# Nanobody binding to ribosomal protein uL29

How can a binder cover exposed, oily side chains while also accommodating the charges around them? The site on bacterial large ribosomal subunit protein uL29 poses this problem: its helices display two phenylalanines and a leucine among lysines, arginines and glutamates. Every structure here is predicted, and every binding outcome is calculated from those structures rather than measured.

Target sequence: MKAKELREKSIEELRNSQTELKEQLFKLRFQKATGQIQNPAKIRMVRRDIARLETILAERLKEAE

Starting nanobody: QVQLVESGGGLVQAGGSLRLSCAASGSTSNIYSMGWYRQAPGKQRELVAAILDSGLPGYGDFVKGRFTISRGNAKNTVYLQMNSLSVEDTAVYYCAAEKFIGGGLLEKYWGQGTQVTVSS

Backbone model:
């Protein structure tokens, strides 16, 4: 997910996206651990999205003060 | 730093049940998941069950509905209810926790393990 798309989201939408990404990561890591994962690179992509979202959310919360 | 303390292991007859507990202490904010791994002598450590901070559980294929993972009220304790135990479940069971440390990275912490022995 690109930073431009994330910056268009509200704080509430960003927190919802965070929850969704964290659940997605959990499911993928379980699939990897049980040998059922079809695209192992997806774990790295989701972790990158989580890191980006955390950065943007932190910026947005500082601006809202 | 997260410290994990397991309890509830022991000797049980085949077909029996055990409940494992794991308590986390220290810097427990931002714990992403907690769970259980096991390791039998001469085997690799394998994932048994884990539970996300939201309460979403996951199980290894070999569990086949026999085990249930849950969180305590404070979310710093997890339990593993193990039913219908067989000799193949004999192993050291390790509690594990994962914590985000920035940049989308997870750091994993381990307990010292608790022995589960299933006799026939």
């Amino acid at each position: 997910m690109k930073a431009k798309e994330l910056r268009e989201k509200s704080i509430e939408e960003l927190r919802n996206s965070q929850t969704e990404l964290k659940e997605q990561l959990f499911k993928l890591r379980f699939q990897k651990a049980t040998g059922q994962i079809q695209n192992p690179a997806k774990i790295r992509m989701v972790r990158r999205d989580i890191a980006r979202l955390e950065t943007i959310l932190a910026e947005r919360l500082k601006e809202a003060e | 730093q997260v410290q994990l303390v397991e309890s509830g292991g022991g000797l049980v007859q085949a077909g029996g049940s055990l409940r494992l507990s794991c308590a986390a202490s220290g810097s427990t904010s931002n714990i992403y998941s907690m769970g259980w791994y096991r390791q039998a002598p001469g085997k690799q450590r394998e994932l048994v069950a884990a539970i996300l901070d939201s309460g979403l559980p996951g199980y290894g294929d070999f569990v086949k509905g026999r085990f249930t993972i849950s969180r305590g009220n404070a979310k710093n304790t997890v339990y593993l209810q193990m039913n219908s135990l067989s000799v193949e479940d004999t192993a050291v069971y390790y509690c594990a926790a994962e914590k985000f440390i920035g940049g989308g990275l997870l750091e994993k912490y381990w307990g010292q393990g608790t022995q589960v022995t299933v006799s026939s």

Numbering runs sequentially along each chain, not by an antibody scheme. At the start, the nanobody's binding loops CDR1 and CDR2 meet target F26, its framework reaches target F30, A33 and Q36, and CDR3 contacts target K22, L25, R29 and I50. Each step changes the current lead, the best nanobody so far.

Step 1. What does Y59L + G103V do to the starting design? Result: The calculation disfavors it. Binder position 59 in CDR2 only grazes target F30, and position 103 in CDR3 only grazes target A51, both before and after. These contacts do not explain the loss.

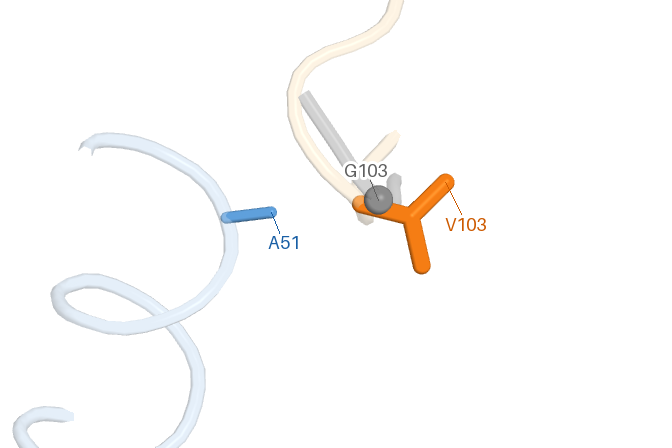
G103V beside target A51, with the old side chain gray, the new one orange and target residues blue. Dashes in these pictures mark polar contacts in a single prediction; the description keeps to bonds found in a majority of the models.

Step 2. How does Y32R + I51R + G58N fare? Result: It is far less likely to bind, by the model. Binder Y32 in CDR1 lies against target K22, L25 and F26 and hydrogen-bonds to the backbone of K22 and F26, while CDR2 residues I51 and G58 hardly reach the target. The variant has no reliable pose. Arginine may suit this oily patch beside a lysine poorly, but its effect is not isolated.

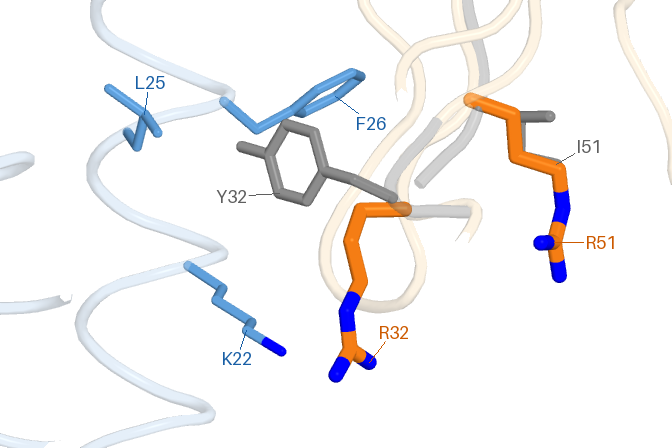
Y32R and I51R, laid onto the earlier design's pose, near target K22, L25 and F26.

Step 3. What follows from A50W + Y59W in CDR2? Result: The pair is predicted to weaken binding. Binder A50 fits against target F26 and F30, and binder Y59 skims F30. With two tryptophans, the nanobody cannot be placed confidently, perhaps because an indole ring overfills the space that suits alanine's methyl group.

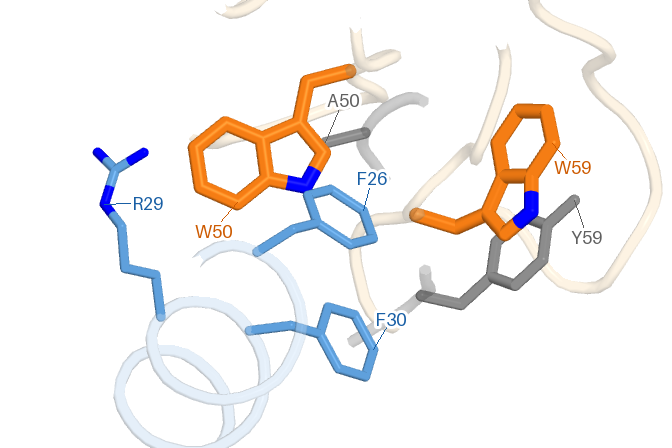
A50W and Y59W with target F26, R29 and F30.

Step 4. How does I51L + L56G + L105H compare with the current lead? Result: It is disfavored by the calculation. In CDR2, L56 rests on target E23, F26 and K27, whereas glycine keeps only a faint touch on F26. Binder position 51 stays marginal, and position 105 in CDR3 has no steady contact either way, so lost packing at 56 is the likeliest cause.

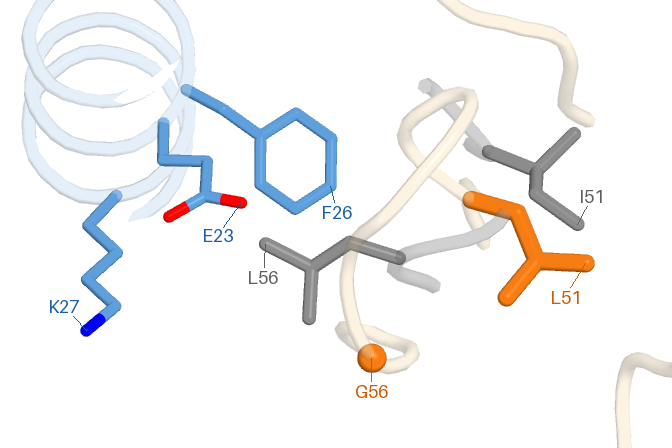
L56G and I51L with target E23, F26 and K27.

Step 5. What is the effect of L52V + P57I + G104L? Result: Binding is predicted to weaken greatly. In CDR2, L52 contacts target E23 and F26, and P57 brushes F26. In CDR3, G104 lies just within reach of target R47, A51 and E54. The variant's pose is uncertain, leaving lost packing and altered loop shape as possible reasons.

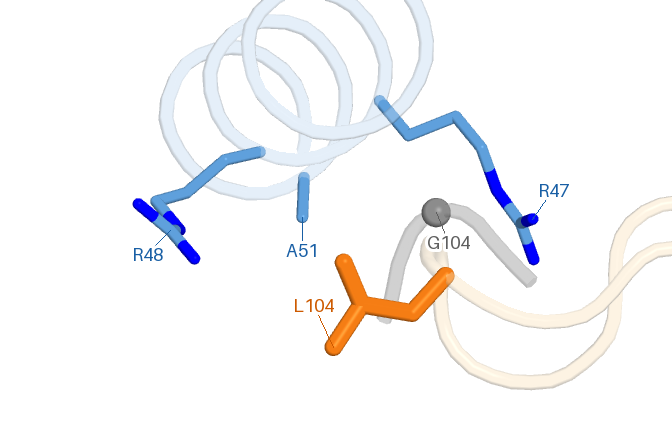
G104L with target R47, R48 and A51.

Step 6. Does Y32F + G104T + L106I help or hurt? Result: The calculation strongly disfavors it. Binder position 32 loses its hydrogen-bonding hydroxyl, and binder L106, which leans on target R29, changes shape. No dependable pose emerges. Threonine and isoleucine both branch close to the backbone and may restrict CDR3, although any of the three changes could contribute.

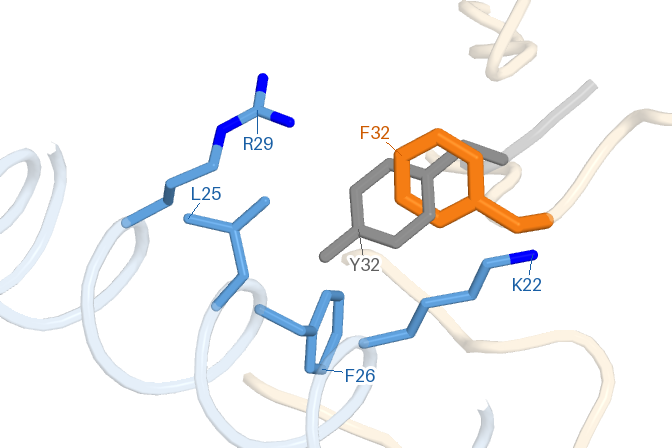
Y32F with target K22, L25, F26 and R29.

Step 7. What happens with Y32L + D53E + E98D? Result: It is predicted to strengthen binding and becomes the current lead. Binder L32 keeps contact with target K22 and L25 but gives up F26 and the backbone hydrogen bonds, while neighboring S33 now meets target F26. In CDR2, E53 forms a salt bridge to target K22, where the shorter aspartate has no steady contact. In CDR3, D98 preserves the bridge to target R29. The new charge pair plausibly helps, but the three changes share the credit.

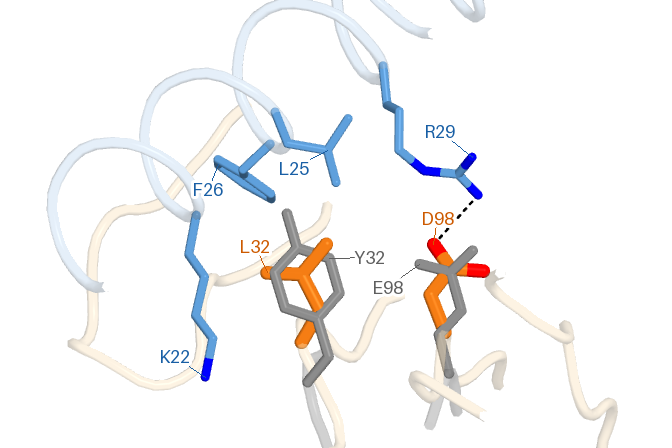
Y32L and E98D with target K22, L25, F26 and R29.

Step 8. How does P57W + G104M fare? Result: By the model, binding is much less likely. Binder W57 only brushes target F26, as proline does. Binder M104 gains a backbone hydrogen bond to target R47 and packing against R48, and binder S54 gains a hydrogen bond to target E23. The added contacts do not explain the drop, which might reflect a cost of losing glycine's flexibility.

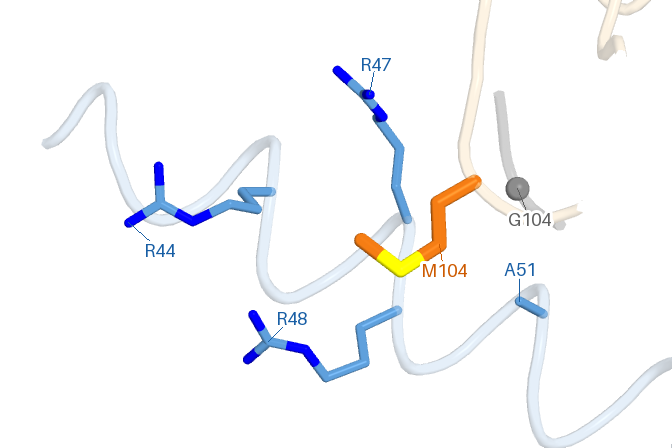
G104M with target R44, R47, R48 and A51.

Step 9. What does L56I + P57H do in CDR2? Result: Predicted binding is about the same, and the current lead stays. Binder I56 covers target E23 and F26 as leucine does, and H57 remains peripheral. The salt bridge from binder E53 to target K22 disappears, suggesting that it is not essential.

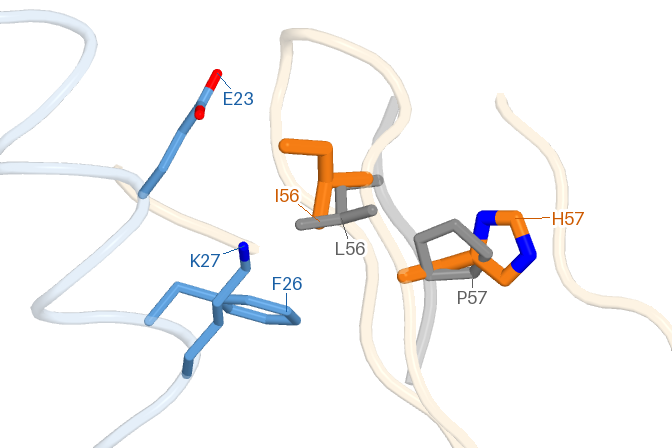
L56I and P57H with target E23, F26 and K27.

Step 10. What comes of G104F + K108Y in CDR3? Result: The pair is heavily disfavored by the calculation. Binder F104 settles against target R44, R47 and R48. Binder Y108 removes a positive charge near target R29, hydrogen-bonds to that residue's backbone and contacts target A33. However, framework D61 loses its hydrogen bond to target Q36, so the local gains may come at the expense of the wider fit.

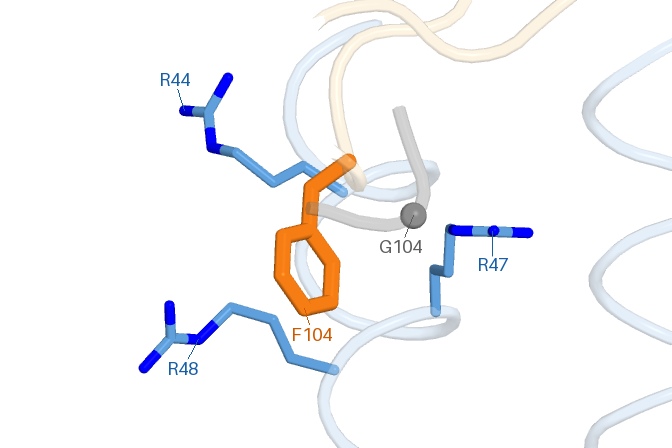
G104F with target R44, R47 and R48, the old binder laid onto the new pose.

Step 11. How does G58P + G104L compare? Result: A large weakening of binding is predicted. Binder G58 lightly touches target F26 and F30, and binder G104 lightly touches target R47 and A51. The variant cannot be positioned reliably. Both changes narrow the available backbone angles, which may distort the loops.

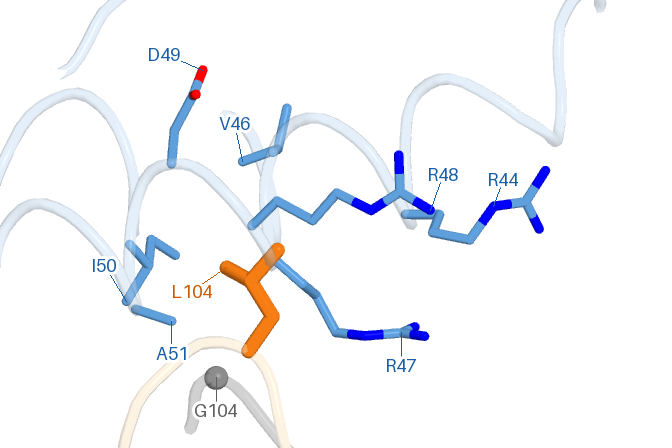
G104L, laid onto the earlier design's pose, near target residues including R47, R48 and A51.

Step 12. What is the outcome of G58F + Y59N + G104L? Result: The model makes this variant far less likely to bind. All three original residues make only glancing contacts, and their replacements have no trustworthy pose. G104L recurs from steps 5 and 11, making it a suspect, though it never appears alone.

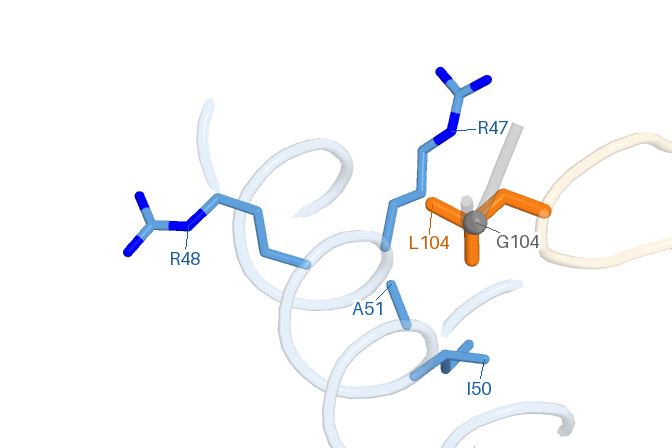
G104L with target R47, R48, I50 and A51.

Step 13. Does G104A + L106K help or hurt? Result: It is strongly disfavored by the calculation. Binder L106 lies against target L25 and R29 in the current lead, so lysine would bring a positive charge beside an arginine. Even alanine may also disturb the loop at 104. Without a reliable pose, both explanations remain tentative.

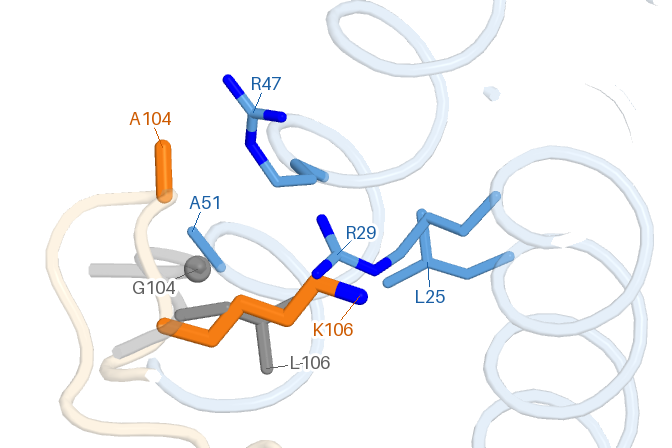
L106K and G104A, laid onto the earlier design's pose, with target L25, R29, R47 and A51.

Step 14. What follows from S33F + E53Y? Result: Binding is predicted to weaken. In CDR1, F33 extends serine's contact with target F26 to L25 and R29, but binder L32 loses its hold on L25. Binder Y53 trades the salt bridge to target K22 for packing against it. Crowding in CDR1, the lost charge or both may be responsible.

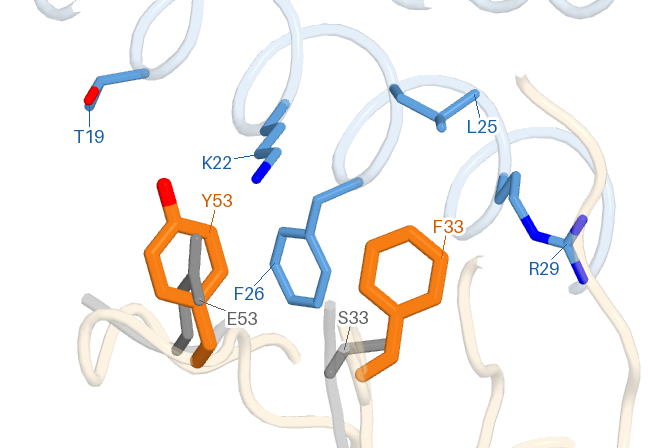
S33F and E53Y with target T19, K22, L25, F26 and R29.

Step 15. How does L32F + L52A fare? Result: The calculation favors it, and it becomes the current lead. Binder F32 adds target F26 to its contacts with K22 and L25. Binder A52 keeps target F26 but releases E23, which binder S54 now contacts and hydrogen-bonds. A smaller residue at 52 may let this polar partner approach the glutamate, although neither change is tested separately.

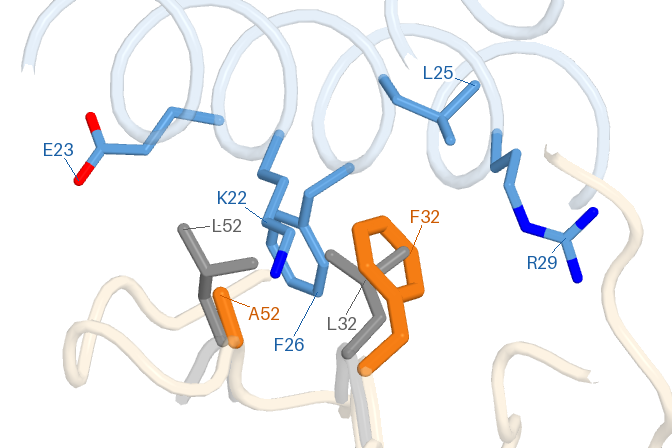
L32F and L52A with target K22, E23, L25, F26 and R29.

Step 16. What is the effect of F32L + G58M? Result: The variant is more likely to bind, by the model, and is carried forward. Binder L32 retains target K22, L25 and F26, while M58 spreads across target F26, K27 and F30, where glycine offers almost nothing. Binder L47 gains target T34, and binder L56 gains target E23. Binder E53 loses its salt bridge, and S54 keeps only its hydrogen bond to target E23. Flexible methionine probably fills a nonpolar gap, but the change at 32 may also contribute.

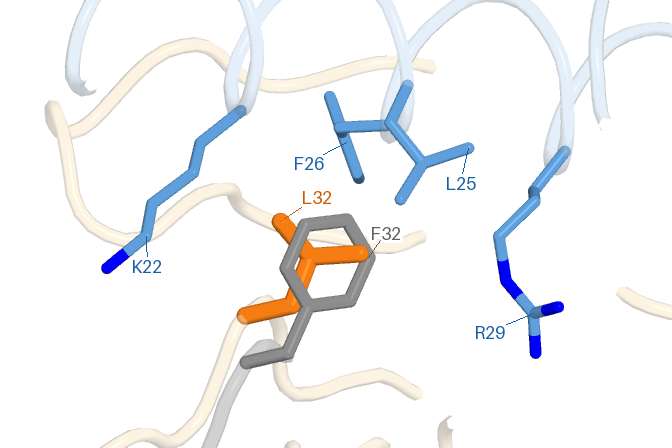
F32L with target K22, L25, F26 and R29.

The best design overall comes from step 16 and differs from the start by Y32L + L52A + D53E + G58M + E98D. The calculation favors it greatly over the start, and its interface is predicted with confidence.

Final nanobody: QVQLVESGGGLVQAGGSLRLSCAASGSTSNILSMGWYRQAPGKQRELVAAIAESGLPMYGDFVKGRFTISRGNAKNTVYLQMNSLSVEDTAVYYCAADKFIGGGLLEKYWGQGTQVTVSS

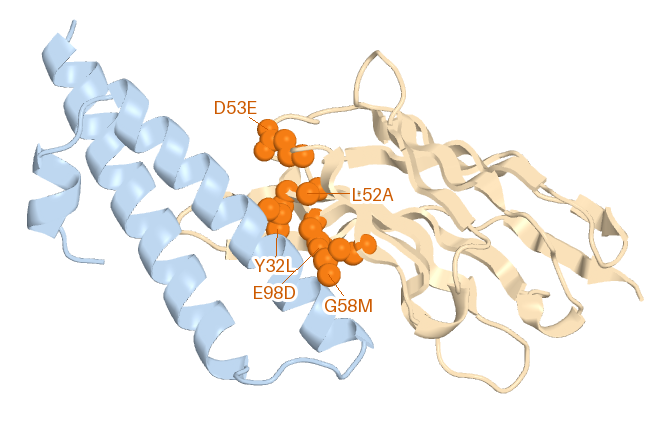
The whole final complex, with the target pale blue, the binder pale orange and side chains that differ from the start as orange spheres.

What does this target want from a binder? The predictions favor a nonpolar cover over target L25, F26 and F30, built from side chains of mixed sizes. On the binder, that means leucine or phenylalanine at 32, small residues at 33, 50 and 52, leucine or isoleucine at 56, and methionine at 58. Binder L47, F100 and L106 extend the cover, though 47 and 100 are never varied.

Around the rim, the favored designs pair an acid at binder 98 with target R29, and the best also has hydrogen bonds from binder S54 and D61 to target E23 and Q36, respectively. A salt bridge to target K22 appears optional.

The predictions disfavor combinations that put a positive charge at binder 32 or 106, a large ring at 33 or 50, or glycine at 56. Most consistently, they favor keeping glycine at 104: every variant that replaces it fares far worse, even when it gains contacts, although each also carries other changes.